Scientist: Our target is a MerR family transcriptional regulator from Lactobacillaceae, possibly just one domain. The site is helical, mixing nonpolar and charged side chains, and the binder lays two helices against it.

The target sequence is: MQIGEFSRQTDLTIDTLRYYEEVGLLRPTRTAGNHRQYQSKDIDWVNFLKRLKQTGMSIRNMQRYAQLRYIGNQTIPERLILLQKQEAQLNDLMVATQANLDFLHQKMTTYHEMQESDFESH

The starting binder, our first reference, is: DKEIKEELAKKIREVEEKIDRLEKLKEIVISLYDSGSDSSDDNVDFLDRIFDRLDEYEEFLREFLRELKALYDELVE

Folding the sequences together gives this model.
């Protein structure tokens, strides 16, 4: 598929896709007419890149991961290390979110108990 | 290769468990909306922010899981 359809399927602007190519995150092939050509597997790759960016991975680390991916499967241990570091940061945020949710859950339970007590006093 | 393959399989299972736990947390948030219909707007805004963060984390974990499985499959060659 060409860049227009790829932009629609990935929900990224054409300018963003050109930037990804410029910085080495995405390496489309070229048709005989010199048009960028993307494969369906590139959709999955771009969706993963979007999540890395949204979760705060630096552009430098994203470039490093992409470089390692293009070298081959010998780099899988280093790629796994990079992914585990990103997951660990998000896990800390998830733990904090769980604590906030537990606190609110307790607060709502207490509120309902107080409402029941008011009914009984009448 | 075998050690790395086992490490990937373990990580895949761990991520799958995190996704399952995260879906259960989202169910708790939904129940708080239902039980808190008379709650202040501040509680609703807080629940919205919690749900959005859980949803973003779930989306990351699902893409992370897909990449882990792709790495696992690369080691089969």
């Amino acid at each position: 598929m060409q860049i227009g359809e790829f932009s629609r399927q990935t929900d990224l602007t054409i300018d963003t896709l050109r930037y990804y190519e410029e910085v080495g995150l995405l390496r489309p092939t070229r048709t005989a007419g010199n048009h960028r050509q993307y494969q369906s597997k590139d959709i999955d790759w771009v969706n993963f890149l979007k999540r890395l960016k949204q979760t705060g991975m630096s552009i430098r680390n994203m470039q490093r991961y992409a470089q390692l991916r293009y070298i081959g499967n010998q780099t899988i241990p280093e790629r796994l290390i990079l992914l585990q570091k990103q997951e660990a940061q998000l896990n800390d945020l998830m733990v904090a979110t769980q604590a906030n949710l537990d606190f609110l859950h307790q607060k709502m339970t207490t509120y309902h108990e107080m409402q029941e007590s008011d009914f009984e006093s009448h | 290769d075998k050690e790395i393959k086992e490490e990937l399989a373990k990580k895949i299972r761990e991520v799958e468990e995190k996704i399952d736990r995260l879906e259960k947390l989202k169910e708790i948030v939904i129940s708080l909306y239902d039980s808190g219909s008379d709650s202040s707007d501040d509680n609703v805004d807080f629940l919205d922010r919690i749900f959005d963060r859980l949803d973003e984390y779930e989306e990351f974990l699902r893409e992370f899981l897909r990449e882990l499985k792709a790495l696992y499959d690369e080691l089969v060659e």

Colleague: Every structure here is predicted, and every binding outcome is computed from those models rather than measured.

Scientist: Does the binder mutant K11S with Y57W enhance binding?

Colleague: No, it reduces predicted binding. Binder Lys11 forms a salt bridge with target Glu87, and binder Tyr57 rests on target Leu90 and Met94. Serine removes the charge and tryptophan adds bulk, but the mutant cannot be placed reliably, so the cause is uncertain.

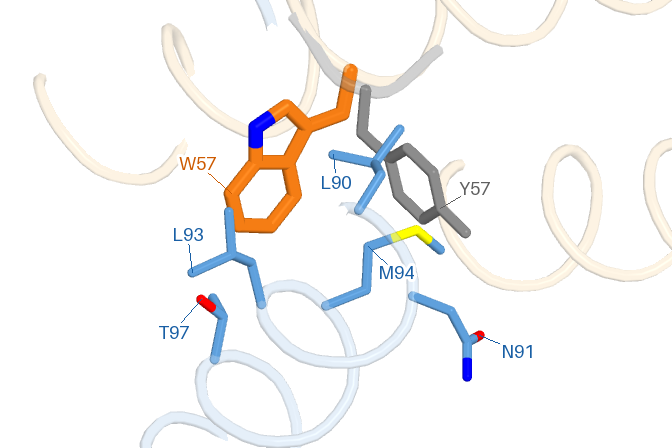
Y57W near target Leu90 and Met94, with the old side chain gray, the new orange and target residues blue. Only one of the repeated predictions is pictured each time, with dashes for its possible hydrogen bonds; the description keeps to bonds found in a majority of the models.

Scientist: Tell me what E59A with E63P does to affinity.

Colleague: It raises predicted affinity, making this the reference. Binder Ala59 gives up a salt bridge and only grazes target Arg51, while binder Pro63 keeps the packing on target Phe48 and Arg51. These contacts don't explain the gain, especially as proline usually strains a helix.

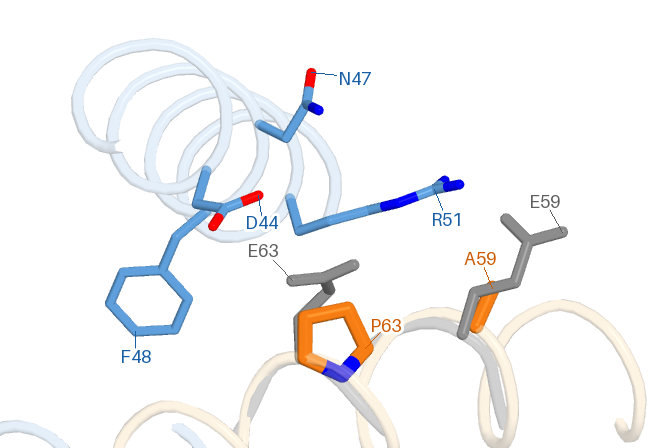
E59A and E63P beside target Phe48 and Arg51.

Scientist: If K18H and L71F went in, would the complex be more or less stable?

Colleague: Much less stable, by prediction, with no dependable binding arrangement. Binder Lys18 pairs with target Glu87 and hydrogen-bonds to target Asn91, links that a shorter, mostly neutral histidine may lose. Binder Leu71, against target Ile76, changes too, so neither mutation can be singled out.

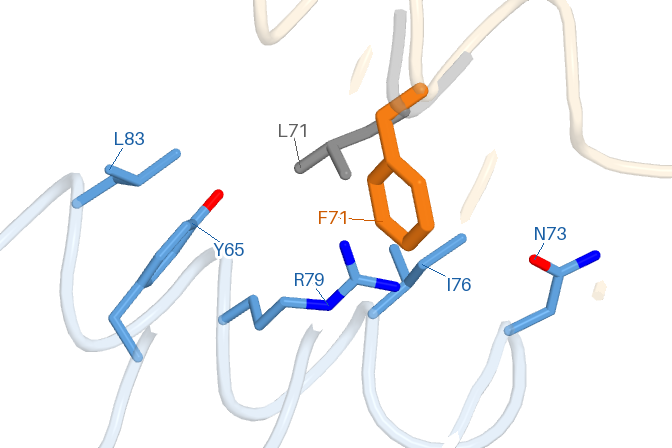
L71F overlaid on the earlier pose, near target Ile76, Arg79 and Leu83.

Scientist: In your opinion, does P63A with L71F push affinity up or down?

Colleague: Far up in the predictions, and both enter the reference. Binder Phe71 reaches target Ile76, Arg79 and Leu83, where leucine meets only Ile76. Binder Ala63 keeps target Phe48, though not Arg51. A better-filled surface and a more regular helix may both help, and K18H now looks the likelier cause of the previous loss.

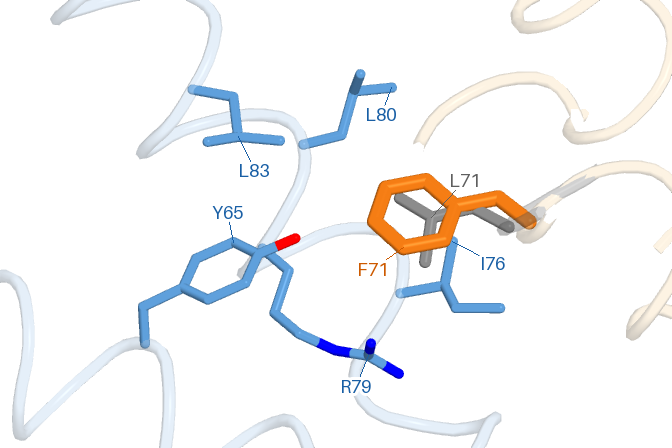
L71F among target Ile76, Arg79 and Leu83.

Scientist: Verdict on F46M with F71I?

Colleague: Neutral as modelled, so the reference stays. Binder Ile71 retains only target Ile76, while binder Met46 gains target Leu104, where phenylalanine has no steady partner. The effects may cancel.

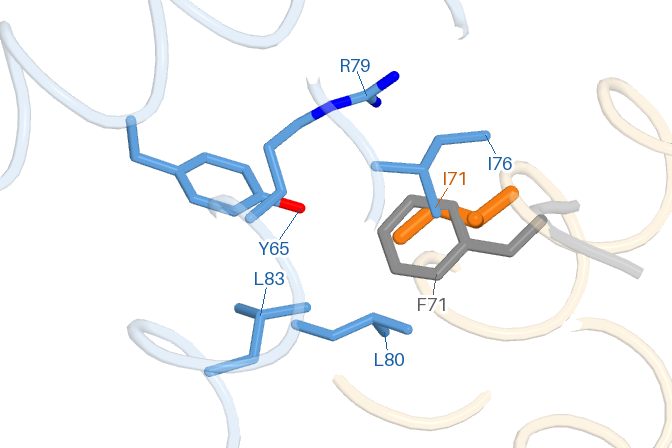
F71I near target Ile76, Arg79 and Leu83.

Scientist: Does K11Q with L61A enhance binding?

Colleague: No, predicted binding falls sharply, and the placement becomes unreliable. Glutamine cannot reproduce binder Lys11's salt bridge to target Glu87. Binder Leu61 only brushes that glutamate, but shortening it might disturb the binder's own core.

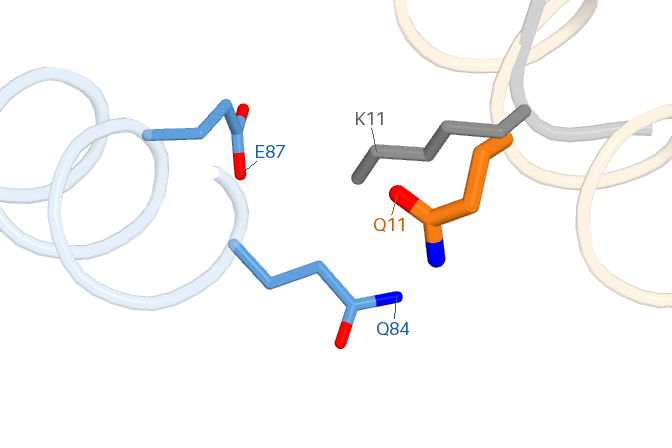
K11Q beside target Gln84 and Glu87.

Scientist: What does D45K with F64L do to affinity?

Colleague: It lowers computed affinity greatly. Binder position 45 has no steady target contact either way, and binder Leu64 still meets target Leu83 and Glu87. Leucine may fill that space less well than a ring, though the charge reversal could also matter.

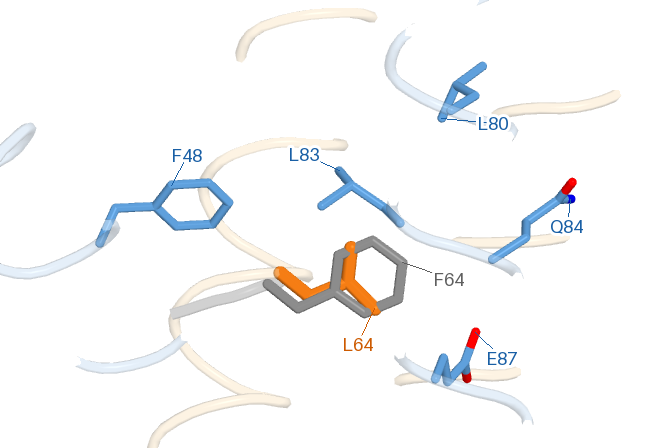
F64L beside target Leu83 and Glu87.

Scientist: With I4V and V15A, would the complex be more or less stable?

Colleague: Much less stable in the model. Binder Val4 loses target Pro77, and binder Ala15 loses a light touch on target Glu87. Binder Lys11's salt bridge also disappears, suggesting that trimming these side chains loosens the first helix's fit.

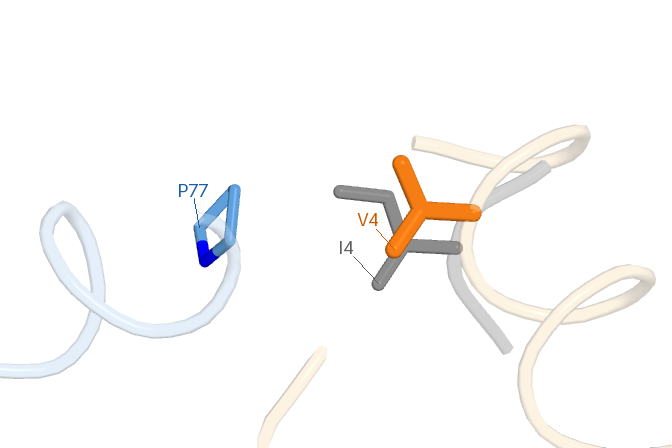
I4V beside target Pro77.

Scientist: Would you say L32W with F60Q moves affinity up or down?

Colleague: Steeply down, by prediction, with no trustworthy pose. Binder Phe60 nestles among target Leu52, Thr55, Gln86, Glu87 and Leu90, and binder Leu32 lies on target Leu104 and Met108. Polar glutamine may replace the ring poorly, or tryptophan may crowd its neighbours.

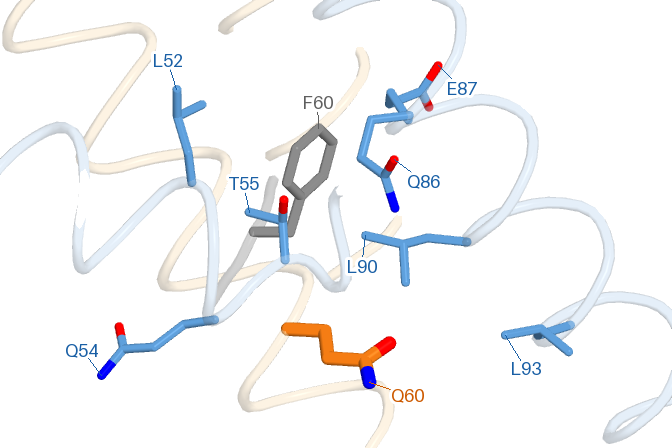
F60Q among target Leu52, Thr55 and Leu90.

Scientist: Your verdict on A59V with L75R?

Colleague: Strongly detrimental to predicted binding. Binder position 59 contacts target Arg51 either way. In the binder's terminal loop, Leu75 packs against target Ile76, whereas arginine only skims target Asn73, Ile76 and Pro77. A charge may suit that largely nonpolar patch poorly.

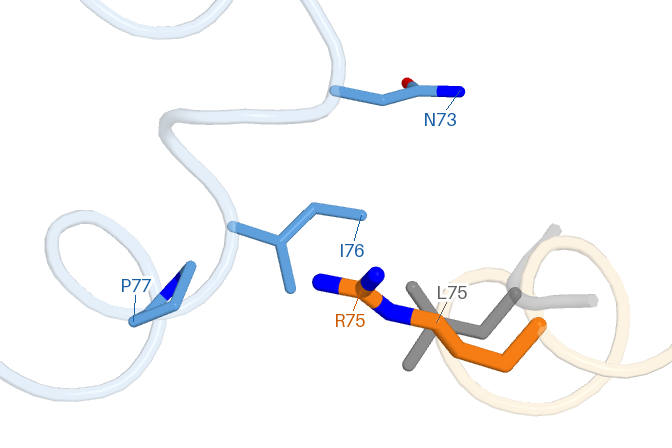
L75R near target Asn73, Ile76 and Pro77.

Scientist: Does A59L with F64N improve binding?

Colleague: No, binding is expected to weaken greatly, and no clear arrangement emerges. Small, polar asparagine probably cannot match binder Phe64's packing on target Leu83 and Glu87. Extra bulk beside target Arg51 may contribute.

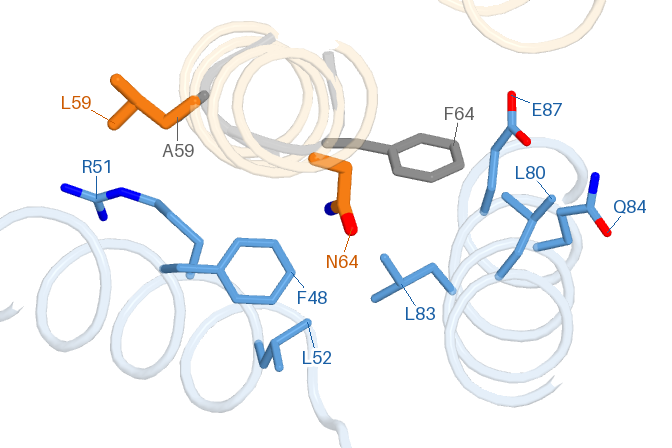
F64N and A59L overlaid on the earlier pose, near target Arg51, Leu83 and Glu87.

Scientist: Tell me how L54M with Y57D affects affinity.

Colleague: It lowers predicted affinity substantially. Binder Met54 settles onto target Thr97, but binder Asp57 keeps only target Leu90, losing Met94. Replacing an aromatic ring with a charge on this nonpolar surface plausibly outweighs any gain.

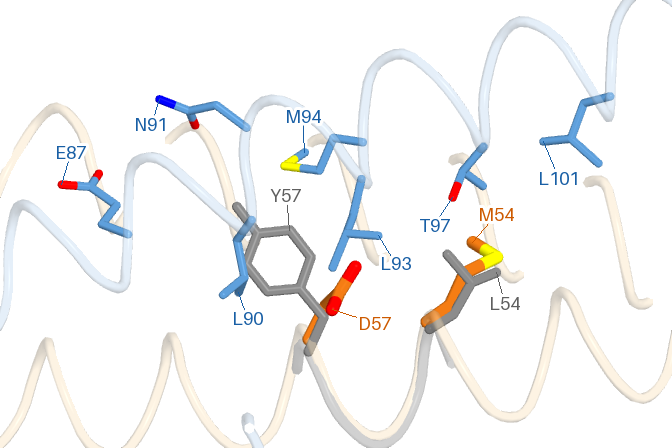
Y57D and L54M near target Leu90, Met94 and Thr97.

Scientist: Would K11R and A63R make the complex more or less stable?

Colleague: Far less stable, as computed, with the binder's position unresolved. Binder Arg11 keeps the charge that pairs with target Glu87 but alters its geometry. Arginine may also be too large where binder Ala63 meets target Phe48.

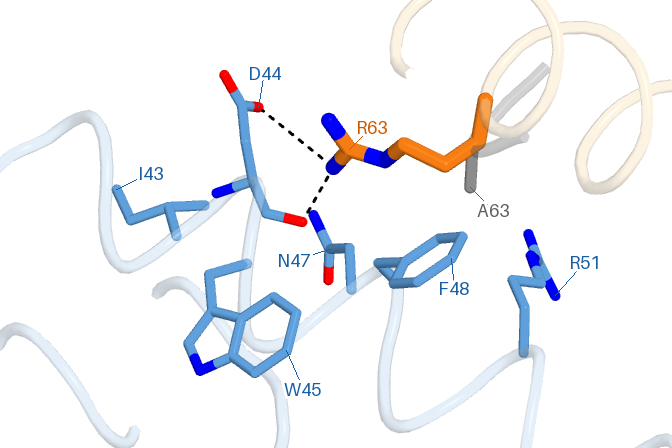
A63R near target Asp44, Phe48 and Arg51.

Scientist: Which way do you think L68M with F71N pushes affinity?

Colleague: Far down in the predictions. Binder Met68 gains packing on target Leu80, and binder Asn71 keeps target Ile76 and hydrogen-bonds to Arg79, but loses Leu83. Since the Ile71 mutant also loses that contact yet holds level, polarity here may be the problem, though Met68 could share the blame.

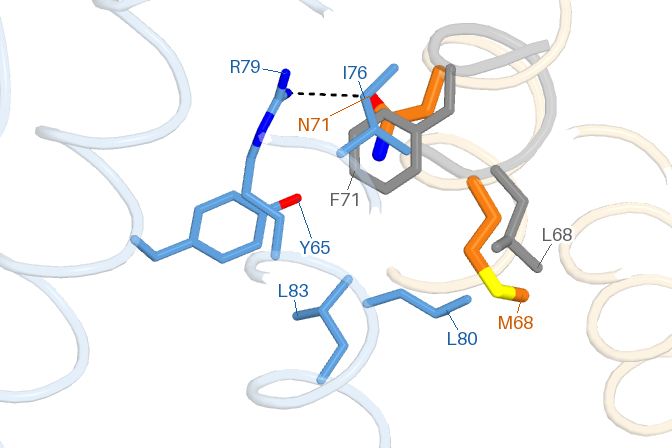
F71N and L68M near target Ile76, Arg79 and Leu80.

Scientist: Verdict on F60H with E74D?

Colleague: Very detrimental as modelled, leaving no reliable pose. Histidine is smaller and more polar than binder Phe60, which may weaken packing between target Leu52 and Leu90. Shortening binder Glu74 might also disturb its backbone hydrogen bond with target Asn73.

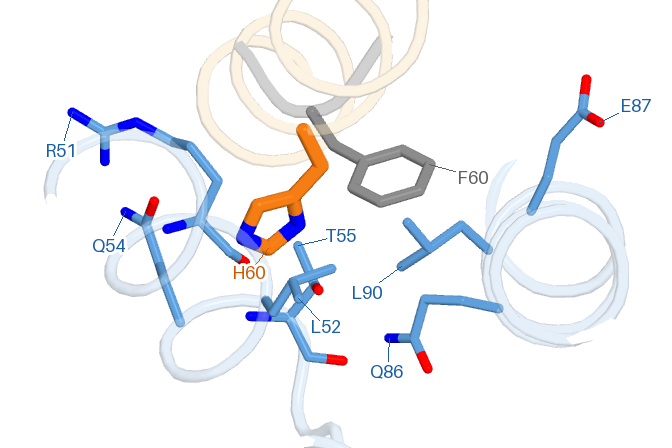
F60H overlaid on the earlier pose, among target Leu52, Thr55 and Leu90.

Scientist: Does I4L with R21E enhance binding?

Colleague: Yes, it enhances predicted binding and becomes the reference. Binder Leu4 keeps target Pro77, and binder position 21 has no steady target contact before or after. Elsewhere, binder Leu32, Phe46 and Leu47 gain target His105, Asn100 and Leu104, respectively. The binder may sit better overall, but neither mutation can take sole credit.

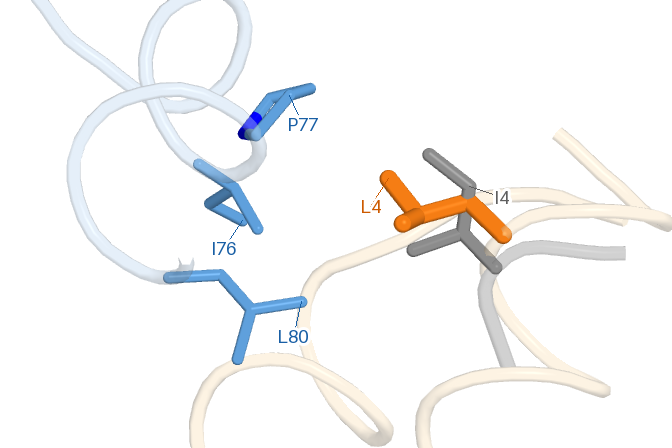
I4L near target Ile76, Pro77 and Leu80.

Scientist: What happens to affinity with V15N and E67L?

Colleague: Predicted affinity drops heavily, and the placement is uncertain. Binder Glu67 lies against target Phe48 and Leu83 and hydrogen-bonds to target Tyr65, a bond leucine's side chain cannot make. Binder Val15 hardly reaches target Glu87, but asparagine there may destabilize the helix.

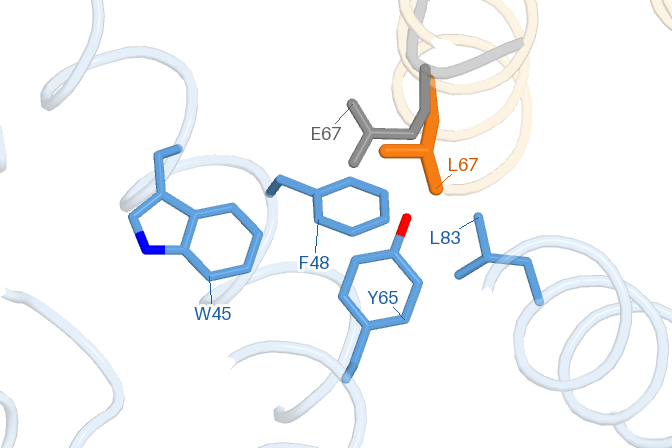
E67L overlaid on the earlier pose, near target Phe48, Tyr65 and Leu83.

Scientist: If K11L and F60Y went in, would the complex be more or less stable?

Colleague: Much less stable, by prediction. Binder Leu11 trades the salt bridge with target Glu87 for packing on target Gln84. Binder Tyr60 hydrogen-bonds to the backbone of target Leu83 and contacts target Arg51 instead of Leu52. The lost charge or the cost of burying a hydroxyl may outweigh the new contacts.

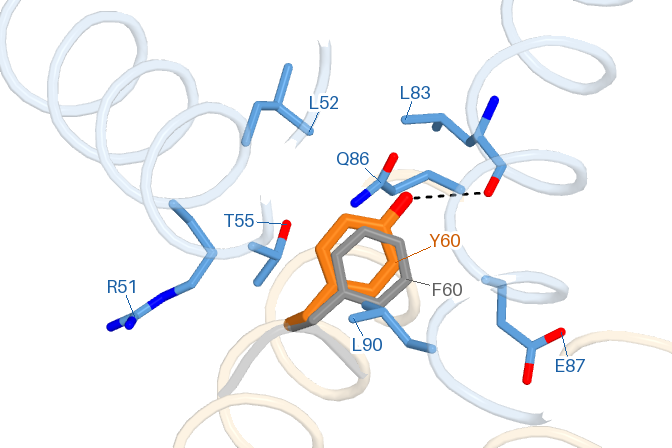
F60Y among target Arg51, Leu83 and Glu87.

Scientist: Which design comes out best overall?

Colleague: The one carrying I4L, R21E, E59A, E63A and L71F, which is predicted to bind far better than the start and has a confidently modelled interface.

Its sequence is: DKELKEELAKKIREVEEKIDELEKLKEIVISLYDSGSDSSDDNVDFLDRIFDRLDEYEAFLRAFLRELKAFYDELVE

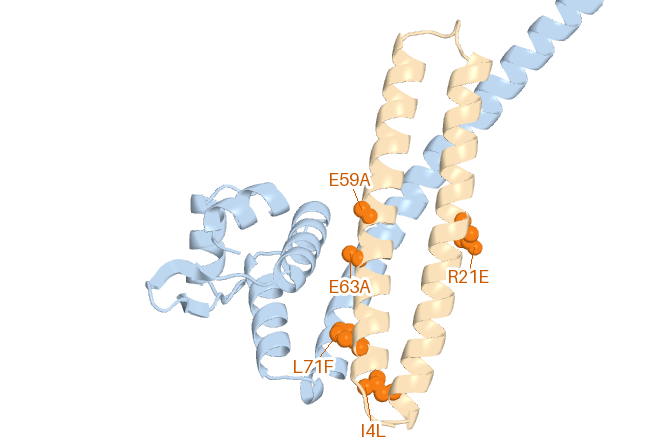
The final complex, with the target pale blue, the binder pale orange and side chains that differ from the start as orange spheres.

Scientist: So what does this target want from a binder?

Colleague: The predictions favor an aromatic face on the binder's second helix: Tyr57 on target Leu90 and Met94, Phe60 between target Leu52 and Leu90, Phe64 on target Leu83, and Phe71 on target Ile76 and Leu83, though isoleucine may serve at 71. They favor small alanines at binder positions 59 and 63, facing target Arg51 and Phe48, and leucines at binder positions 4 and 75 against target Pro77 and Ile76.

Around that face, they favor keeping binder Lys11 and Lys18 paired with target Glu87, and binder Glu67 bonded to target Tyr65. They disfavor removing those polar links, making the aromatic positions more polar, or placing arginine at binder position 63 or 75. Because the mutations come in pairs, each single-position preference remains an inference.